The target is the P-II family nitrogen regulator from Psychromonas.

Target sequence: MSLKKVTAIFDELRLSNVEDTLRKHSIIGYTIHKTEGRGAYVDTYNKNKLSPHIQMDIYTSDKYAAKVAKIIINAAYTNTEDEGLVSITSVDELFWIHTKHAVQEDEFKIIEPENN

Starting nanobody binder, numbered sequentially along the chain: QVQLVESGGGLVQAGGSLRLSCAASGSTFSIYQMGWYRQAPGKERELVAAINSDGTPTYYADSVKGRFTISRDNAKNTVYLQMNSLKPEDTAVYYCAAAPAYIAGQYWGQGTQVTVSS

This is the structural model for those sequences.
């Protein structure tokens, strides 16, 4: 099993739609934090020239990482030139703090709702 | 690591009530987010209700708001779905799911049939 982290950076206004869409695809485990970033649009009235974004991190296996990324891309997409990025990076090792053990392969076992 | 067994399904007339139970076995029930999903014939599986590890509901589908209540009892390793004012449209196989925090992955039960006759 090869481990992946899906990292998405998108406009904070899209957070609720991204979270709702992930939940509908049975993806509930992730972390988020607020960030500020320089996007494609420069706000001439913003003193620091940064705008609010969400960084979302989802750990998964190489089997599901591309699907997770595609779900986020589609859910964060607008009909504008808003910026956002999704990356997939390799994770060498992943451990639960509370058990002090490595995350097990069967914990990534996602049985998709039927209707591929 | 986690096994889920649903129960409480059956045949009920429209307007009636059912309470679904999902018993979990395994070492870590209290840390999982739990959810109920349903799948009607010919339709995609949809999320109905979700509850975090501390017992706070986090989601209800619009079609069930005000009629369904999710709850959990961590001492009994059980999650519940109280379904009131049932409609024929609620007919489906109902699945319990358990999700670890921080990672994309879930455990699923085998499902229990709910049939609402008019």
């Amino acid at each position: 099993m090869s481990l992946k982290k899906v990292t998405a950076i998108f406009d904070e206004l899209r957070l609720s739609n991204v979270e709702d869409t992930l939940r509908k695809h049975s993806i509930i485990g992730y972390t988020i934090h607020k960030t500020e970033g320089r996007g494609a649009y420069v706000d001439t009235y913003n003193k620091n020239k940064l705008s609010p974004h969400i960084q979302m991190d989802i750990y998964t296996s190489d089997k599901y990482a591309a699907k997770v990324a595609k779900i986020i891309i589609n859910a964060a997409y607008t009909n504008t030139e808003d910026e956002g990025l999704v990356s997939i990076t390799s994770v060498d090792e992943l451990f639960w703090i509370h058990t002090k053990h490595a995350v097990q392969e069967d914990e990534f076992k996602i049985i998709e709702p039927e209707n591929n | 690591q986690v096994q889920l067994v649903e129960s409480g399904g059956g045949l009920v007339q429209a307007g009636g009530s059912l309470r679904l139970s999902c018993a979990a076995s395994g070492s870590t029930f209290s840390i999982y987010q739990m959810g109920w999903y349903r799948q009607a014939p010919g339709k995609e599986r949809e999320l109905v209700a979700a509850i975090n590890s501390d017992g706070t509901p986090t989601y209800y589908a619009d079609s069930v708001k005000g009629r369904f209540t999710i709850s959990r009892d961590n001492a009994k390793n059980t999650v519940y779905l109280q379904m009131n004012s049932l409609k024929p449209e609620d007919t489906a196989v109902y699945y319990c799911a358990a999700a670890p925090a921080y990672i994309a992955g879930q455990y699923w039960g085998q499902g229990t049939q709910v049939t609402v006759s008019s």

All the structures and binding effects described here were computed, and none was measured.

Round 1 made two replacements in the binder's CDR2, Thr58 to Val and Tyr59 to Trp. Thr58 had no lasting contact with the target, while Tyr59 lay against target Arg23. With both replacements, the predicted result was an improvement in binding, and this became the running best. Trp59 still lay against Arg23, and Val58 made no lasting contact. Elsewhere, binder Ile103 reached target Trp96, while a contact with target Pro113 and a hydrogen bond to target Ile111 were lost. The larger ring may have covered more surface, but this round alone could not separate the two replacements.

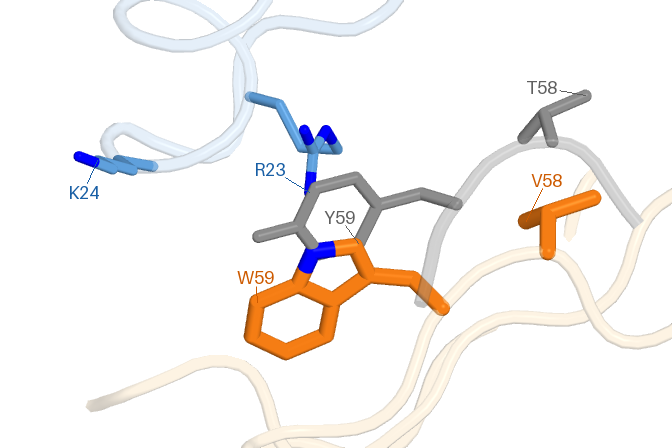
Tyr59 to Trp and Thr58 to Val near target Arg23 and Lys24, with old side chains gray, new ones orange and target residues blue. Throughout, dashed lines are the polar contacts of just the one model drawn; the description keeps to bonds found in a majority of the models.

Round 2 changed binder Tyr32 to Asp in CDR1 and Pro100 to Ile in CDR3. Tyr32 had no steady partner, and Pro100 rested on target Trp96. The computed verdict was an improved binder, so both were kept. Ile100 touched target Glu107 as well as Trp96, and Asp32 grazed target Ile28. Binder Phe29 also settled onto target Trp96, His98 and Thr99, though binder Tyr102 left target Thr31. Removing the rigid proline or the bulky tyrosine may have let the loops seat differently.

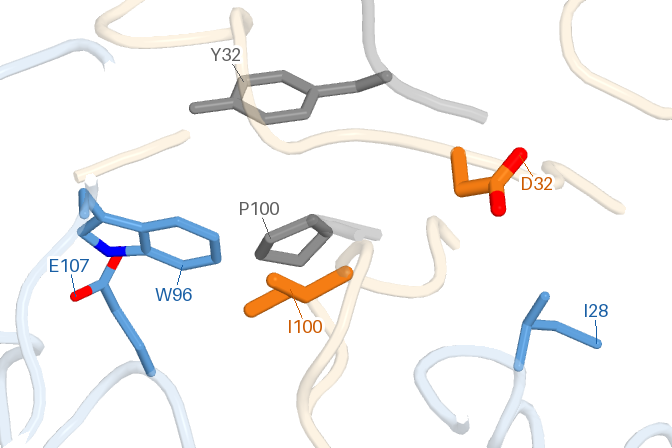
Pro100 to Ile and Tyr32 to Asp, with target Ile28, Trp96 and Glu107.

Round 3 took binder Phe29, now against target Trp96, His98 and Thr99, to Trp. For this variant the predicted strength of binding grew, and it became the running best. Trp29 kept the same partners, although neighboring Ser30 lost its contact with Trp96. The broader indole probably covered this partly aromatic patch more fully.

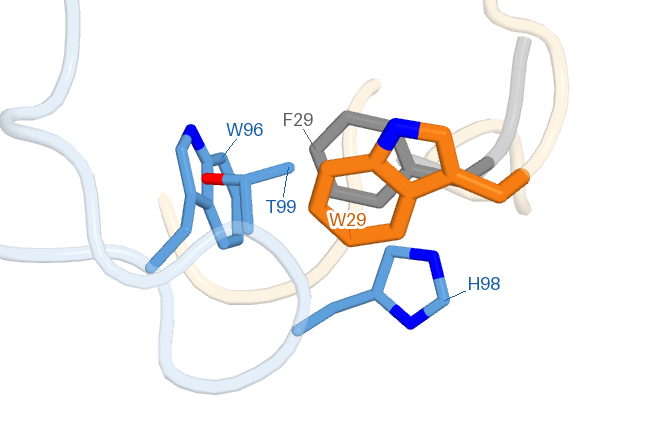
Phe29 to Trp beside target Trp96, His98 and Thr99.

Round 4 changed Tyr102 to Leu and Tyr107 to Ala in the binder's CDR3. Tyr102 had brushed target Gly29, Tyr30, Thr31, Tyr59 and Trp96, and Tyr107 had just reached target Glu107. The modelled result was a loss of binding, so both tyrosines stayed. Leu102 packed against Trp96, Ala107 had no stable contact, and binder Ile100 lost Glu107. One or both rings may have supported the loop's shape more than their light contacts suggested.

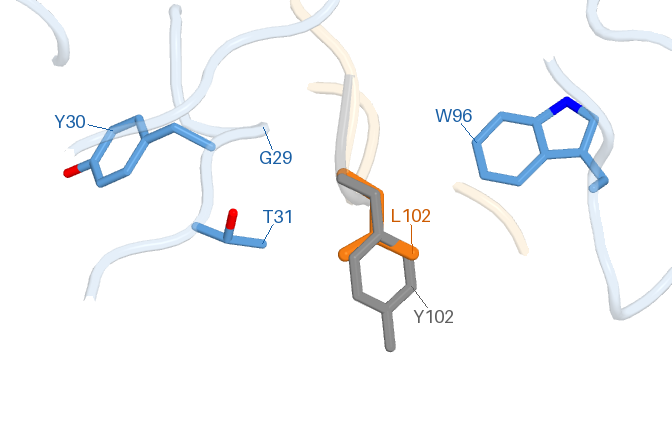
Tyr102 to Leu, with target Gly29, Tyr30, Thr31 and Trp96.

Round 5 tried binder Gln106 to Arg in CDR3. The glutamine lay against target Ser26, hydrogen-bonded to its backbone, and shared a backbone hydrogen bond with target Lys109. The predicted verdict was a badly impaired binder, and the replacement was dropped. Arg106 kept the Lys109 bond, bonded to Ser26 itself instead of its backbone, and touched target Ile110, while binder Leu47 lost target Lys24. A positive charge may have been unwelcome so near Lys109.

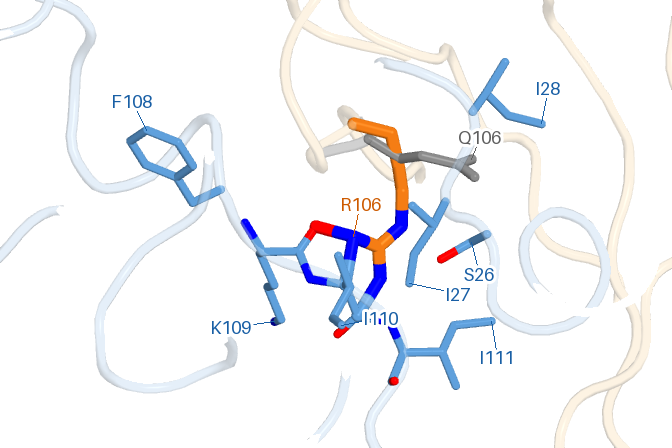
Gln106 to Arg among target Ser26, Ile28, Lys109 and Ile110.

Round 6 changed the same Gln106, with its bonds to target Ser26 and Lys109, to Phe. The computed strength of binding grew, and Phe106 was carried forward. The ring gave up those hydrogen bonds but packed against target Ser26, Lys109, Ile110 and Ile111, and binder Ala104 picked up a backbone bond with Lys109. Taken with the arginine result, this suggested a site that rewarded flat, nonpolar bulk more than polar reach.

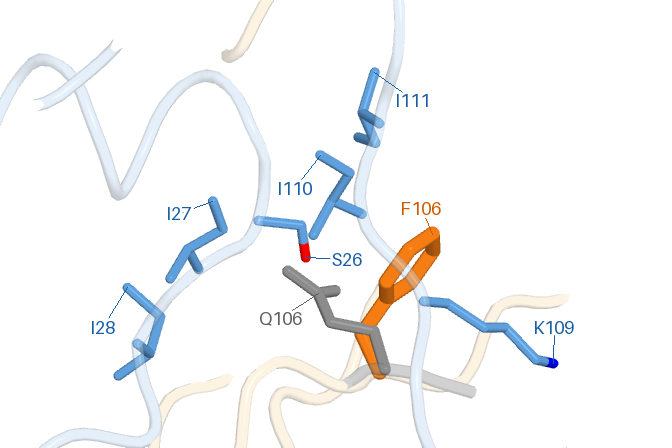
Gln106 to Phe among target Ser26, Lys109, Ile110 and Ile111.

Round 7 paired binder Trp29 to Ser with Ile100 to Gly. Trp29 had covered target Trp96, His98 and Thr99, and Ile100 had touched target Trp96 and Glu107. The predicted result was a large loss of binding, and the running best stood. The variant could not be placed reliably on the target, so its contacts were unknown. Stripping nonpolar bulk from around Trp96 was a plausible cause, and glycine may also have loosened CDR3.

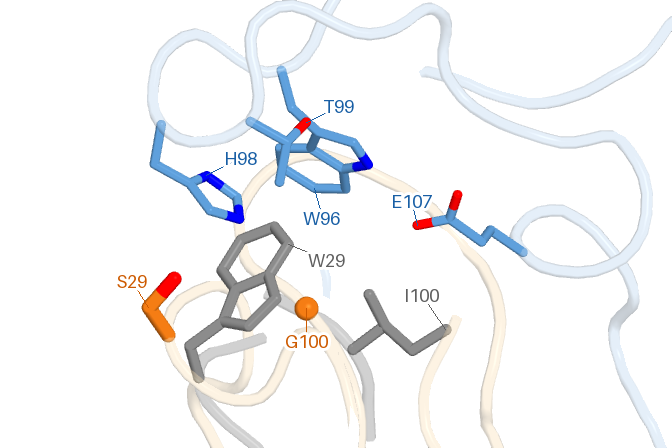
Trp29 to Ser and Ile100 to Gly, with target Trp96, His98, Thr99 and Glu107.

Round 8 returned binder Trp59 to Tyr. By then the tryptophan spanned target Asp20, Arg23 and Lys24. The modelled verdict was a severely impaired binder, so Trp59 stayed. Tyrosine retained only Arg23, although binder Ile103 gained a contact with the target's own Tyr59. This round isolated position 59 and suggested that the wider ring mattered because it reached further across the target helix.

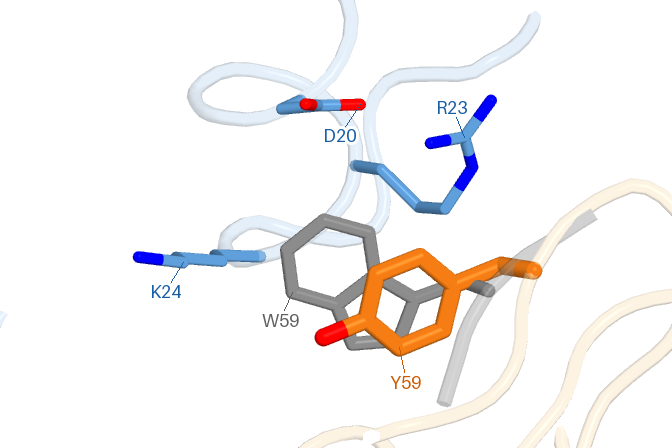
Trp59 to Tyr beside target Asp20, Arg23 and Lys24.

Round 9 combined binder Trp59 to Lys with Gly105 to Ala. Trp59 lay on that helix, while Gly105 in CDR3 skimmed target Ser26, Glu107, Phe108 and Lys109. Predicted binding strength shrank sharply, and neither replacement was kept. Lys59 only grazed target Asp20, and Ala105 made light contacts that no longer included Ser26. Despite some new CDR3 contacts, binder Tyr37 lost its hydrogen bonds to the backbone of target Arg23 and Ser26. Losing the indole probably hurt, though the added methyl could have contributed.

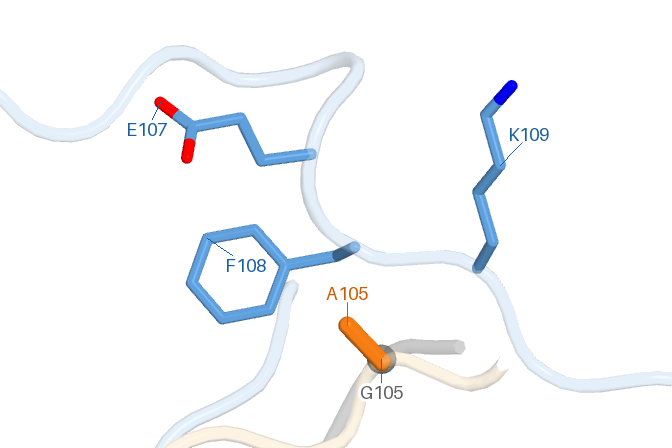
Gly105 to Ala, with target Glu107, Phe108 and Lys109.

Round 10 changed binder Phe106, which lay against target Ser26, Lys109, Ile110 and Ile111, to Pro. The expected result was a large loss of binding, so Phe106 remained. Proline touched only target Ser26 and Ile28. Binder Ile103 also lost its backbone bond with target Gly29, while binder Tyr102 gained one with target Tyr59. Proline likely both removed useful packing and distorted the loop's backbone pairing.

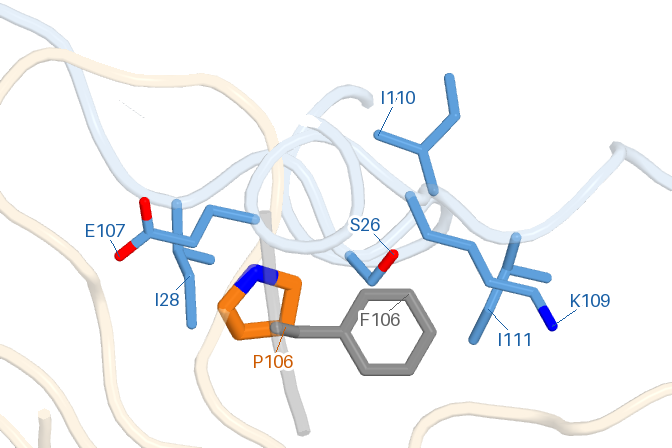
Phe106 to Pro, with target Ser26, Ile28 and Lys109 through Ile111.

Round 11 changed Ala99 to Val and Gly105 to Arg in the binder's CDR3. Ala99 rested on target Ile28, and Gly105 lightly touched target Ser26 and Glu107 through Lys109. The computed verdict was a greatly impaired binder, and the pair was discarded. No trustworthy bound arrangement emerged, so contacts could not explain the result. Arginine may not have fitted where glycine had been, but valine was not tested separately.

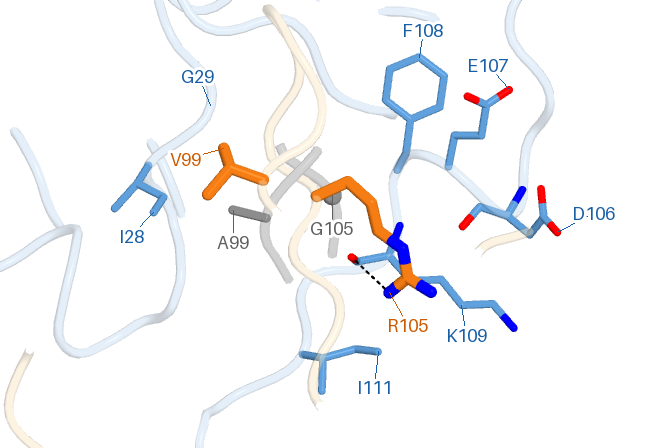
Gly105 to Arg and Ala99 to Val near target Ile28, Gly29 and Asp106 through Lys109.

Round 12 took binder Val58, which only brushed target Arg23, to Glu. The modelled strength of binding fell steeply, and Val58 stayed. Glu58 did form a salt bridge with Arg23, but binder Gln33 lost its hydrogen bond to that arginine. Binder Tyr37 also lost its bond to the target Ser26 backbone, and Trp59 came off target Lys24. The new charge pair apparently cost more in disturbed neighbors than it returned.

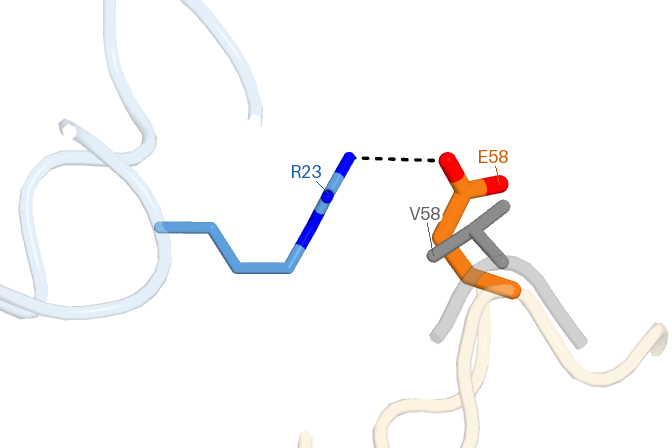
Val58 to Glu beside target Arg23.

Round 13 combined binder Val58 to Glu with Trp59 to Arg, where valine had grazed target Arg23 and tryptophan had covered Asp20, Arg23 and Lys24. The predicted result was a large loss of binding, leaving the running best unchanged. Glu58 formed a salt bridge with Arg23 and Arg59 formed one with Asp20, but Arg59 also sat near the like charge of Arg23. Binder Tyr37 lost its bonds to the target backbone. Charge pairing seemed a poor substitute for the ring, perhaps because exposed charges are already well solvated by water.

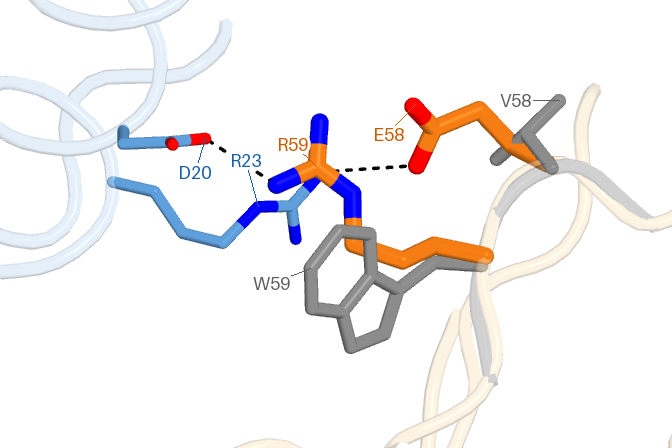
Trp59 to Arg and Val58 to Glu near target Asp20 and Arg23, with the old binder laid onto the new pose.

Round 14 changed binder Gln33 to Trp in CDR1, along with Trp59 to Lys. Gln33 had hydrogen-bonded to target Arg23 and touched Ile28, and Trp59 had lain across the target helix. The predicted verdict was a heavily impaired binder, and both were dropped. Trp33 kept Ile28 but lost the hydrogen bond, and Lys59 found no steady partner. Either could have been responsible, though the result matched every other removal of Trp59.

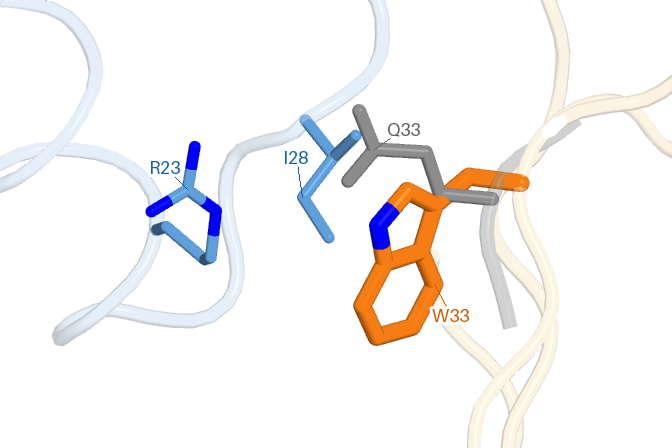
Gln33 to Trp, with target Arg23 and Ile28.

Round 15 changed binder Ala99, resting on target Ile28, to Leu. The computed strength of binding grew, making this the running best. Leu99 reached target Ser26 as well as Ile28, while binder Asp32 settled against Ile28 and Ala104 against target Ile27. Binder Tyr37 now bonded to Ser26 itself instead of its backbone, and Trp59 lost target Arg23. Leucine probably filled space that alanine had left open.

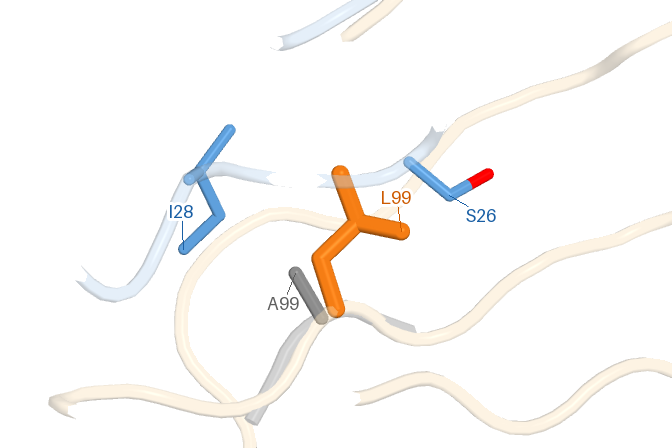
Ala99 to Leu beside target Ser26 and Ile28.

Round 16 took binder Leu99, against target Ser26 and Ile28, on to Phe. The modelled result was a loss of binding, so leucine stayed. Phe99 had the same partners and Trp59 regained target Arg23, but binder Asp32, Tyr37 and Leu47 lost their packing against target Ile28, Ser26 and Lys24, respectively. The rigid ring may have overfilled the space and pushed its neighbors away.

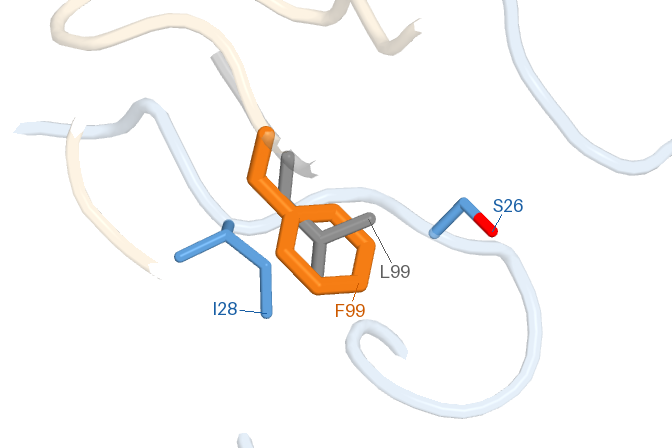
Leu99 to Phe beside target Ser26 and Ile28.

Round 17 changed binder Ile103 to Phe in CDR3. The isoleucine shared a backbone hydrogen bond with target Gly29 and nestled against target Trp96, Glu107 and Phe108. The computed verdict was a strongly impaired binder, and Ile103 was retained. Phe103 kept all those contacts and added target Tyr59 and Val103, so the contacts alone did not explain the loss. Crowding by the larger ring was one possibility.

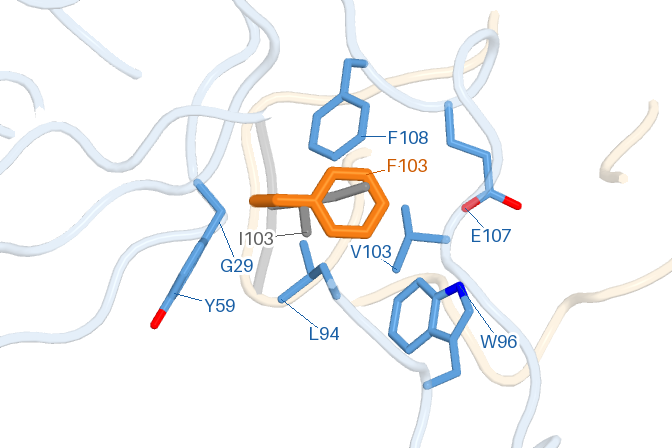
Ile103 to Phe among target Gly29, Tyr59, Trp96, Val103, Glu107 and Phe108.

The best design overall came from round 15 and was predicted to bind far better than the start. It carried Phe29 to Trp, Tyr32 to Asp, Thr58 to Val, Tyr59 to Trp, Ala99 to Leu, Pro100 to Ile and Gln106 to Phe.

Its sequence: QVQLVESGGGLVQAGGSLRLSCAASGSTWSIDQMGWYRQAPGKERELVAAINSDGTPVWYADSVKGRFTISRDNAKNTVYLQMNSLKPEDTAVYYCAALIAYIAGFYWGQGTQVTVSS

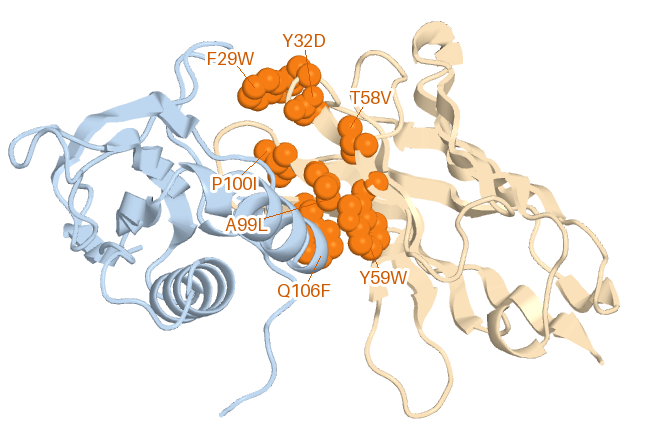
The whole final complex, with the target pale blue, the binder pale orange and side chains that differ from the start as orange spheres.

For this target, the predictions favored broad aromatic side chains at three binder positions: Trp29 on target Trp96, His98 and Thr99, Trp59 on the helix at target Lys24, and Phe106 against target Ser26 and Lys109 through Ile111. Medium aliphatic side chains suited binder positions 99 and 103, where Leu and Ile each beat Phe. Ile100, Asp32 and Val58 were part of the favored design but arrived only in pairs. Around this packing, the binder's CDR3 backbone paired with target Gly29, Tyr59 and Lys109, while binder Gln33 and Tyr37 supplied hydrogen bonds around target Arg23 and Ser26.

The predictions disfavored charged replacements at binder positions 58, 59 and 106, even where salt bridges formed, as well as proline at 106. On the weaker evidence of paired replacements, they also favored leaving Gln33, Tyr102, Gly105 and Tyr107 alone.